The target was a glyoxalase from an Actinomycetota bacterium, possibly one domain of it.

Target sequence: MPKSVHHVNLSVPEDGARAEGDWLIAMLGYVEVEGGPDIQAMLEPMGRRVWWFEADDGSQVHLSPNPDHLVVSAAHTAIRLDDDLDPCIGRLEAGGFETRTLAFDGERHVFVTDPAGNLWELVGP

Starting minibinder: DEKELKRLLRKAARKGGAEKLSKKDQKRLKRLAKKHLGDKAKEILSFINVNKDRAAILYKDKKGKPKPKVVSIKD

Backbone model:
Amino acid sequence: MPKSVHHVNLSVPEDGARAEGDWLIAMLGYVEVEGGPDIQAMLEPMGRRVWWFEADDGSQVHLSPNPDHLVVSAAHTAIRLDDDLDPCIGRLEAGGFETRTLAFDGERHVFVTDPAGNLWELVGP
Amino acid sequence: DEKELKRLLRKAARKGGAEKLSKKDQKRLKRLAKKHLGDKAKEILSFINVNKDRAAILYKDKKGKPKPKVVSIKD
Repeated sequence: MPKSVHHVNLSVPEDGARAEGDWLIAMLGYVEVEGGPDIQAMLEPMGRRVWWFEADDGSQVHLSPNPDHLVVSAAHTAIRLDDDLDPCIGRLEAGGFETRTLAFDGERHVFVTDPAGNLWELVGP
Repeated sequence: DEKELKRLLRKAARKGGAEKLSKKDQKRLKRLAKKHLGDKAKEILSFINVNKDRAAILYKDKKGKPKPKVVSIKD
């Protein structure tokens, strides 16, 4: 029996991780976190770092800078925001990020494209 | 310039948003934010408070794409 999503990994342009990370923080409310000592030890010799962002429930978003970054239009990440949904929409629109809302079965499903071109679905009442 | 940007962002947070600042302070805030971002920003769109220690500058980059920049507003 699966429990919950541990993390999702998103592709970003080679130089796009900072802007994407700032979007996750500023718009969606993620907290940037460091990797543990083992992953840091593995990455440091390669000149790499983690790009990890954590939600309140401990689930994470990880970013992979990729010179060949491509967006698959059908693929998206969906997160539950509940009471934070309306404030989040407000921040997104103030930032120039257009939203599209579908409402059914007592919930709103809000779609938005992030700075890397990745699609997000924000769910709440 | 960095001190003044941080001070105005903290003031905006206390007032409940940058739109609540005087028109003089809003213009000054946009000018300082554009200077902070340099060549990255074509246009400053707005500002949000993230928490007591951080704000975000919302801007359009040179390609016209919207982006945020998280900045420290700690004293």

Every structure here was computed, and every statement about binding rests on a prediction of the interface rather than a measurement.

The first mutant changed P to F at position 68, in the binder's third strand, where the proline rested against D22 and W23 of a target helix. It was expected to be a much weaker binder than the starting design, which remained the baseline. No reliable pose emerged, perhaps because a bulky phenyl ring could not fit where the compact proline had sat.

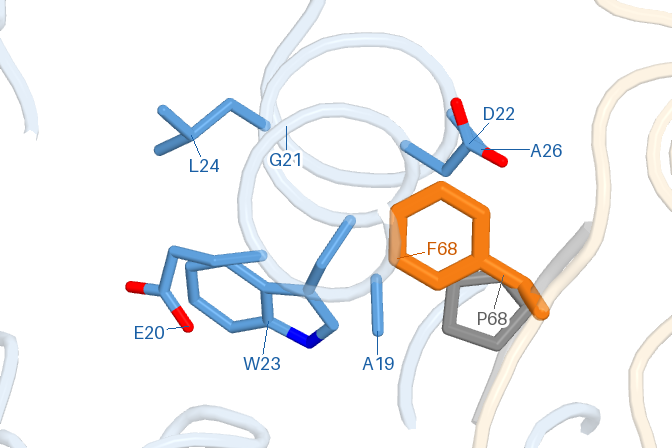
P to F at position 68, overlaid on the earlier pose near target D22 and W23, with the old side chain gray, the new one orange and target residues blue. These views use one predicted model apiece and draw its polar contacts as dashes; the text follows the consensus of the predictions, so the two can differ.

The next mutant combined L to R at position 58 with P to A at position 68. The leucine, in the second strand, lay against target M27, A94 and G95, and the proline against D22 and W23. This too was expected to bind much more weakly, and its placement was uncertain. A charge on a nonpolar patch and the loss of the proline ring could each have hurt.

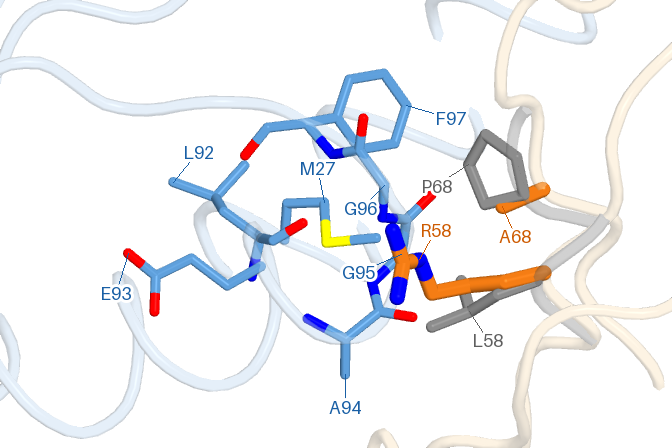
L to R at position 58 and P to A at position 68, overlaid on the earlier pose near target M27, A94 and G95.

Another pair was S to N at position 46 and L to F at position 58. The serine, in the first strand, hydrogen-bonded to the backbone of target A94, while the leucine met M27, A94 and G95. The result was expected to be a stronger binder and became the baseline. The asparagine kept the hydrogen bond and also nestled against A94, the phenylalanine covered M27 and G95, and binder K67 gained contact with target P115. Flat aromatic rings often suit the surface that a glycine leaves open, but neither mutation could be credited alone.

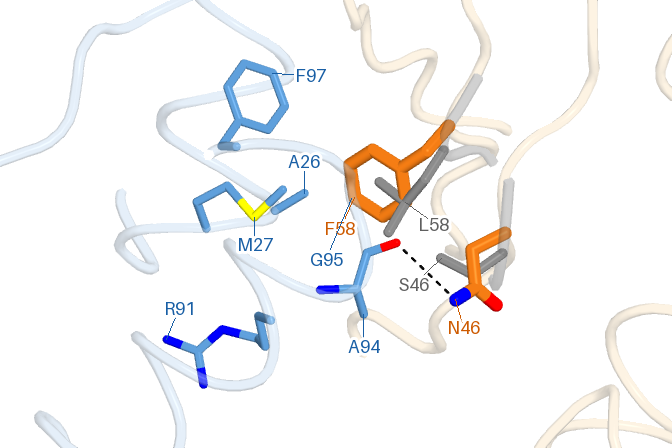
L to F at position 58 and S to N at position 46, with target M27, A94, G95 and F97.

Then came N to K at position 46, replacing the asparagine that bonded to and leaned on target A94. A much weaker binder was expected, and no pose could be trusted. A long, charged lysine probably suited this close approach to the backbone less well than a short, neutral side chain.

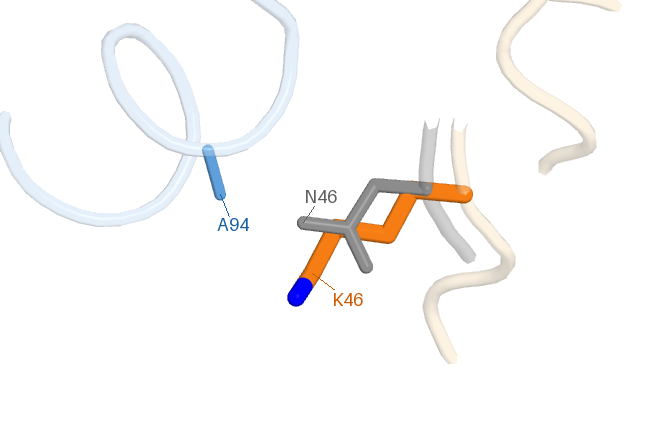
N to K at position 46, with target A94.

A to I at position 56 altered a second-strand residue that only grazed target A26. The mutant was expected to bind far more weakly than the baseline and had no dependable placement. The branched isoleucine may have needed more room than the site offered.

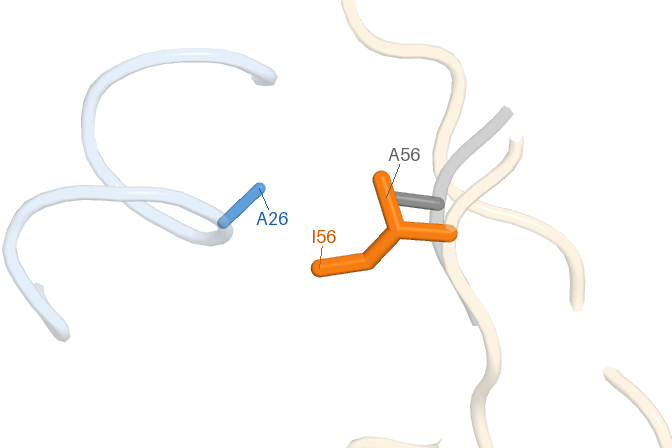
A to I at position 56, with target A26.

In the same strand, R to K at position 54 replaced an arginine that brushed target I25. Expected binding was essentially unchanged, and the baseline stayed. The lysine made no lasting contact, suggesting that one flexible, positive side chain served as well as another. The hydrogen bond from binder N46 to target A94 also disappeared, so that bond alone did not seem decisive.

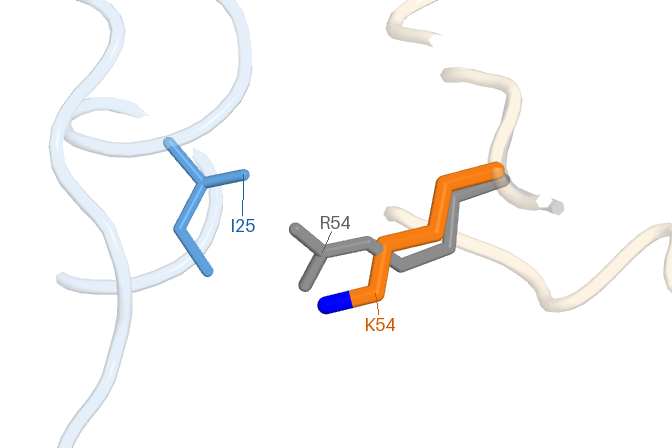
R to K at position 54, with target I25.

L to M at position 45 changed a first-strand residue in faint contact with target G95. This one was expected to be a weaker binder. The methionine skimmed G95 and G96, and such light contacts did little to explain the drop.

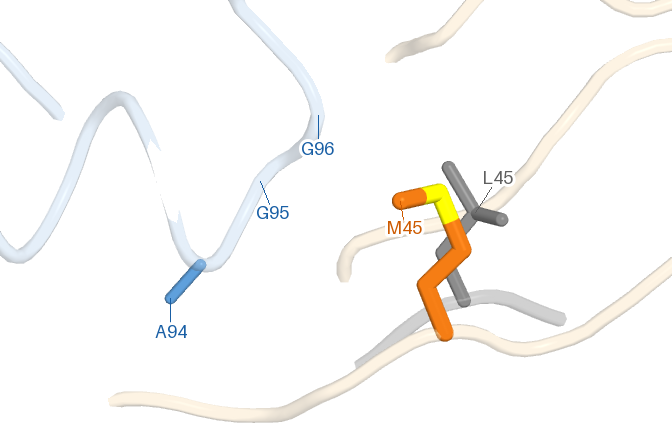
L to M at position 45, with target A94, G95 and G96.

P to L at position 66 removed a third-strand proline that sat against G96 and F97 in a target loop. The expectation was for much weaker binding, with no convincing pose. Leucine is also nonpolar, so the proline's compact shape or its restraint on the backbone was probably what mattered.

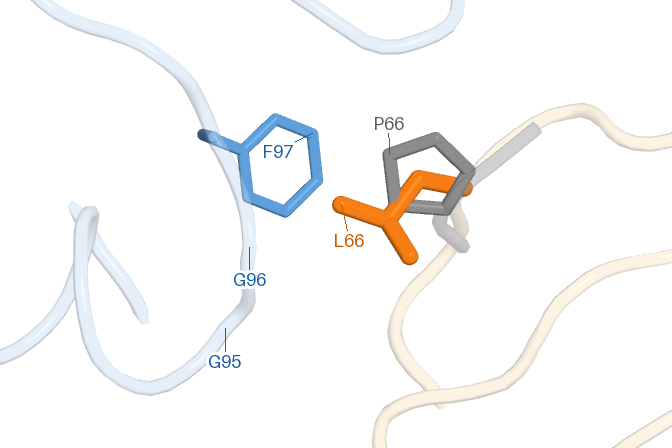
P to L at position 66, overlaid near target G95, G96 and F97.

L to N at position 45 returned to the leucine at the edge of target G95. Like the methionine mutant, it was expected to bind more weakly than the baseline. The asparagine held no steady contact, and binder N46 lost its hydrogen bond to target A94. Since both a polar and a nonpolar replacement fell short, leucine's particular shape may have helped support this strand.

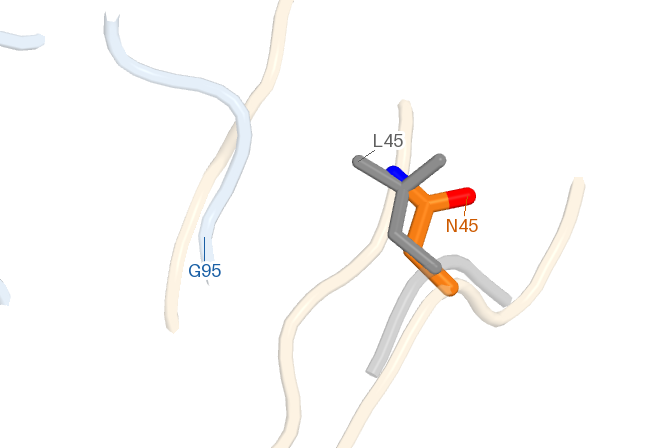
L to N at position 45, with target G95.

R to Y at position 54 revisited the arginine that lightly met target I25. Here a far weaker binder was expected, and the complex could not be modelled with confidence. Given that lysine was tolerated, the position seemed to prefer positive charge or flexibility to a rigid ring.

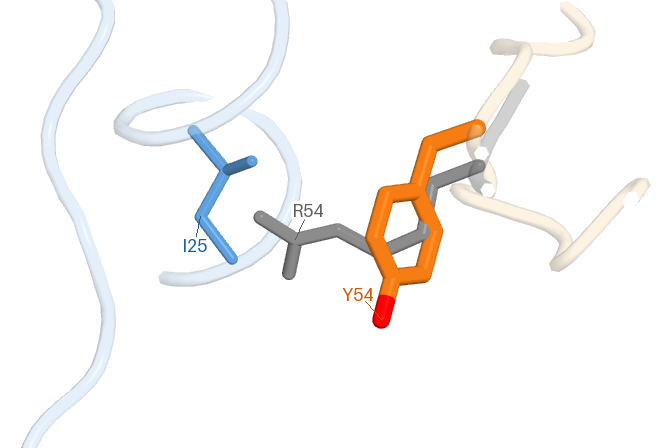
R to Y at position 54, with target I25.

V to H at position 70 replaced a third-strand valine that lay against target D22 and hydrogen-bonded to it through the backbone. The mutant was expected to be a much weaker binder, with no reliable pose. A larger, more polar side chain may have disturbed the close approach that this bond required.

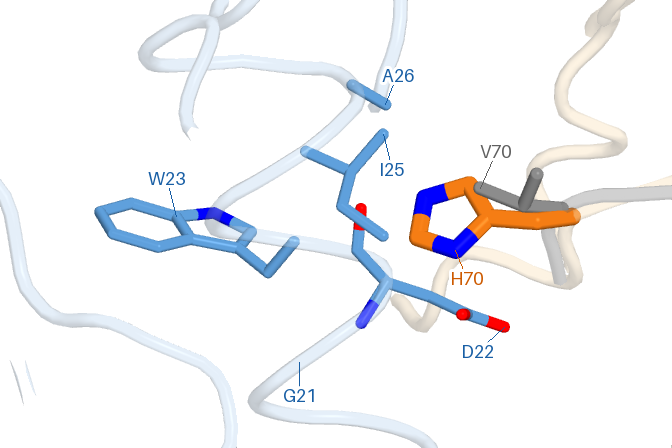
V to H at position 70, overlaid on the earlier pose near target D22, I25 and A26.

K to Q at position 67 changed a third-strand lysine that contacted target A19 and P115. A stronger binder was expected, and the mutation was carried into the baseline. The glutamine itself only brushed A19, F97 and P115, but binder F58 now reached target F97, and binder P68 reached P115. A shorter, neutral side chain may have let these residues settle onto the nonpolar surface.

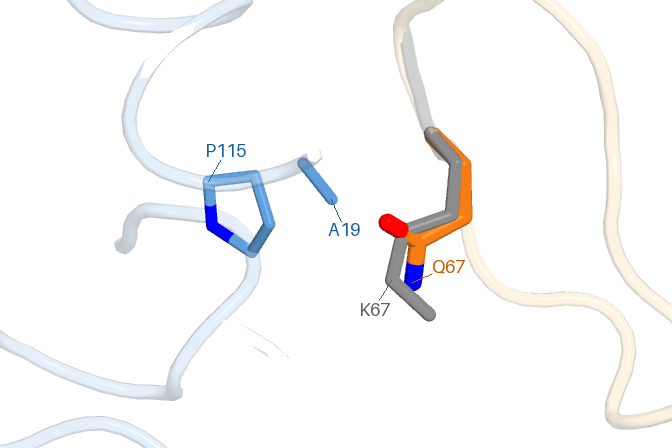
K to Q at position 67, with target A19 and P115.

F to Q at position 58 took away the ring that now covered target M27, G95 and F97. Binding was expected to be much weaker. The binder adopted a different pose, with the glutamine just grazing target I25, Y30 and V31. Leucine and phenylalanine had both occupied the original patch, so a hydrophobic side chain here probably anchored the binder.

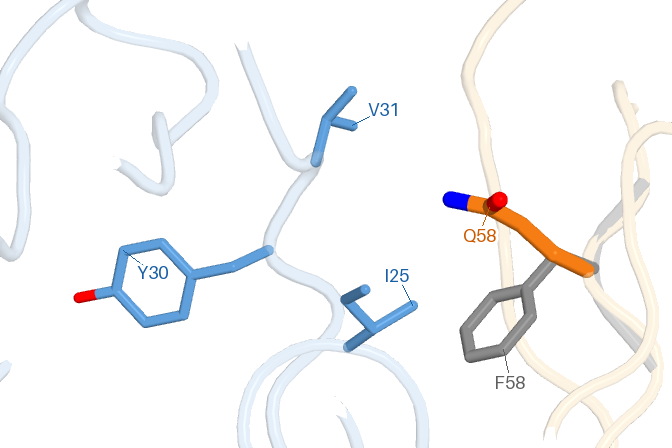
F to Q at position 58, with the old binder overlaid on the new pose near target I25, Y30 and V31.

N to D at position 51 altered a first-strand residue with no persistent target contact. This mutant was expected to be a stronger binder, and it became the baseline. The aspartate made no lasting contact either, so the contacts did not explain the gain. An indirect effect of negative charge on this lysine-rich binder was one possibility.

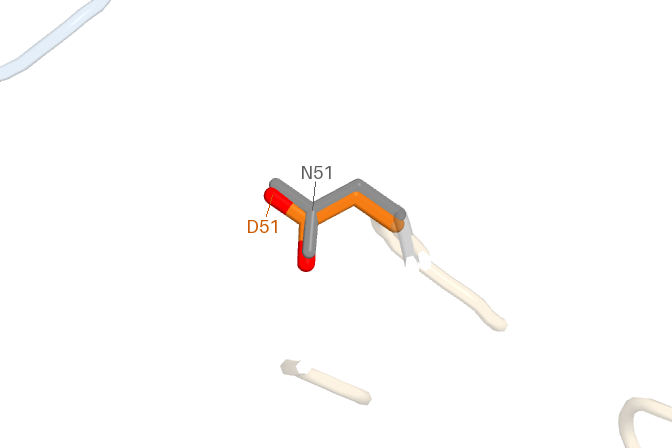
N to D at position 51, with no target residue close enough to be drawn.

P to K at position 68 replaced a proline that by now touched target A19, D22, W23 and P115. The mutant was expected to bind far more weakly and could not be placed reliably. Although lysine might have paired with D22, it was probably, like phenylalanine, too large for the site.

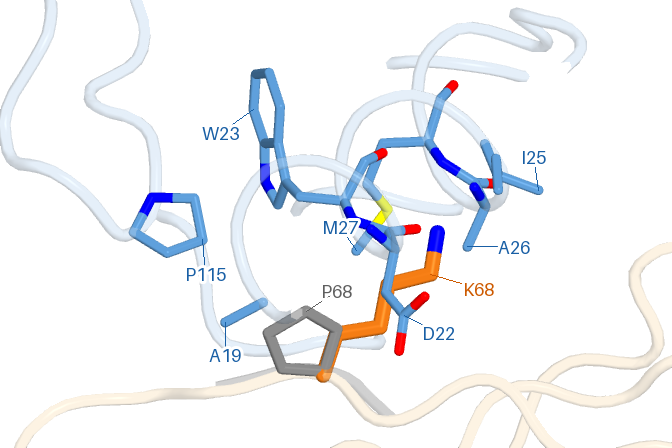
P to K at position 68, overlaid on the earlier pose near target A19, D22, W23 and P115.

K to S at position 69 came together with V to T at position 70. The lysine lightly touched target R18 and D22, and the valine lay against D22 with its backbone hydrogen bond. The pair was expected to make a much weaker binder. Yet the threonine kept both interactions and added a hydrogen bond to D22, while the serine still grazed that residue. Binder I48 and V50 also gained contact with target M27 and I25, respectively. These additions did not account for the outcome. Losing a positive charge near D22, or making position 70 polar, might have outweighed them.

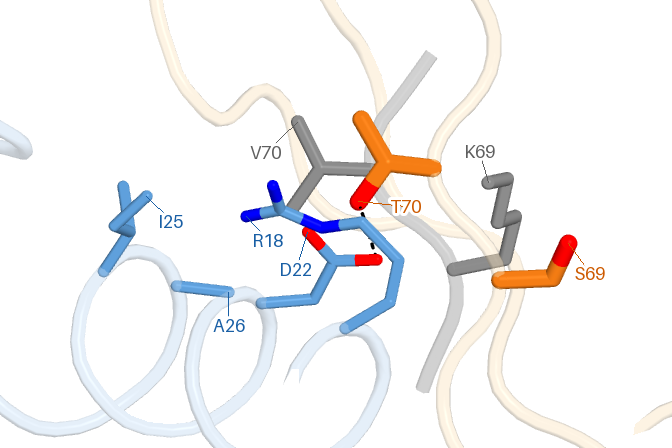
V to T at position 70 and K to S at position 69, with target R18, D22, I25 and A26.

P to A at position 68, this time alone, trimmed the residue seated among target A19, D22, W23 and P115. It was expected to be a weaker binder, though the drop was less severe than with phenylalanine or lysine. The alanine only skimmed A19, D22, W23 and A26. Binder F58 traded target F97 for A94, binder I48 met target A26, and binder K69 formed a salt bridge with target D22. Alanine apparently fitted the space without filling it as proline did.

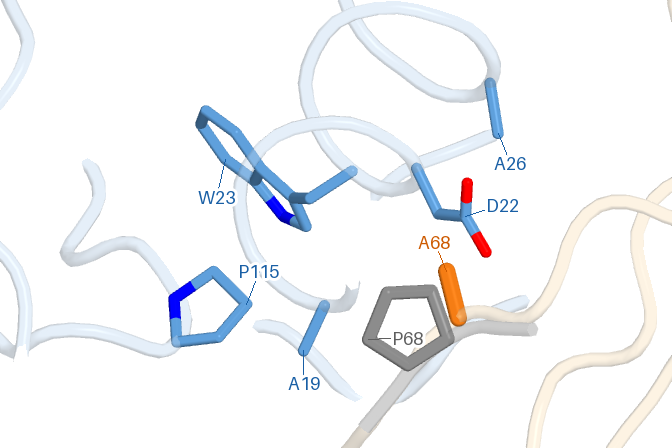
P to A at position 68, with target A19, D22, W23, A26 and P115.

A to K at position 56 was paired with P to S at position 66. The alanine had slight contact with target A26, and the proline rested on G96 and F97. Much weaker binding was expected, and no trustworthy pose emerged. Either mutation could have been responsible, since enlarging position 56 and removing this proline had each been unfavorable before.

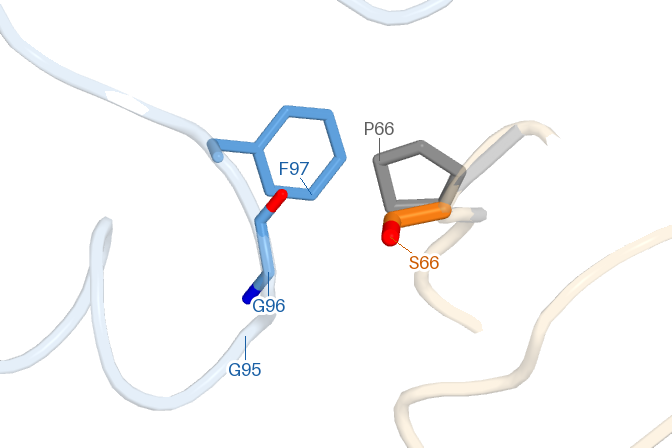
P to S at position 66, overlaid on the earlier pose near target G95, G96 and F97.

The best design overall carried S to N at position 46, N to D at position 51, L to F at position 58 and K to Q at position 67. It had a confidently modelled interface and was expected to be a much stronger binder than the start.

Final sequence: DEKELKRLLRKAARKGGAEKLSKKDQKRLKRLAKKHLGDKAKEILNFINVDKDRAAIFYKDKKGKPQPKVVSIKD

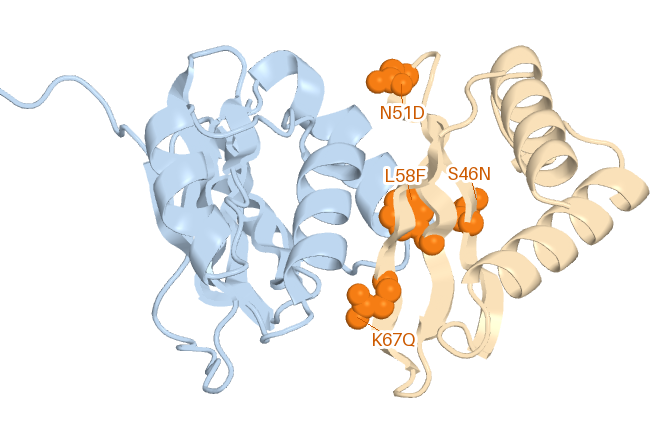
The whole final complex, with the target pale blue, the binder pale orange and the side chains that differ from the start as orange spheres.

For this target, the predictions favored three binder strands laid across two helices and the neighboring loops. Position 58 called for a hydrophobic side chain, with phenylalanine covering target M27, G95 and F97. Proline was preferred at position 66, against target G96 and F97, and at position 68, against A19, D22, W23 and P115. Position 46 suited a short, neutral polar residue beside target A94, and position 70 a valine with its backbone bonded to target D22. Binder I48 and V50 also contacted target R91 and A26, respectively, but were never varied.

Around that core, the predictions favored leucine at binder position 45, aspartate at 51, arginine or lysine at 54, alanine at 56 and glutamine at 67. They argued against larger side chains at 56, 68 and 70, lysine at 46, tyrosine at 54, a polar residue at 58 and the replacement of either interface proline. Close, largely nonpolar fit appeared to matter more than an extra hydrogen bond or salt bridge to target D22.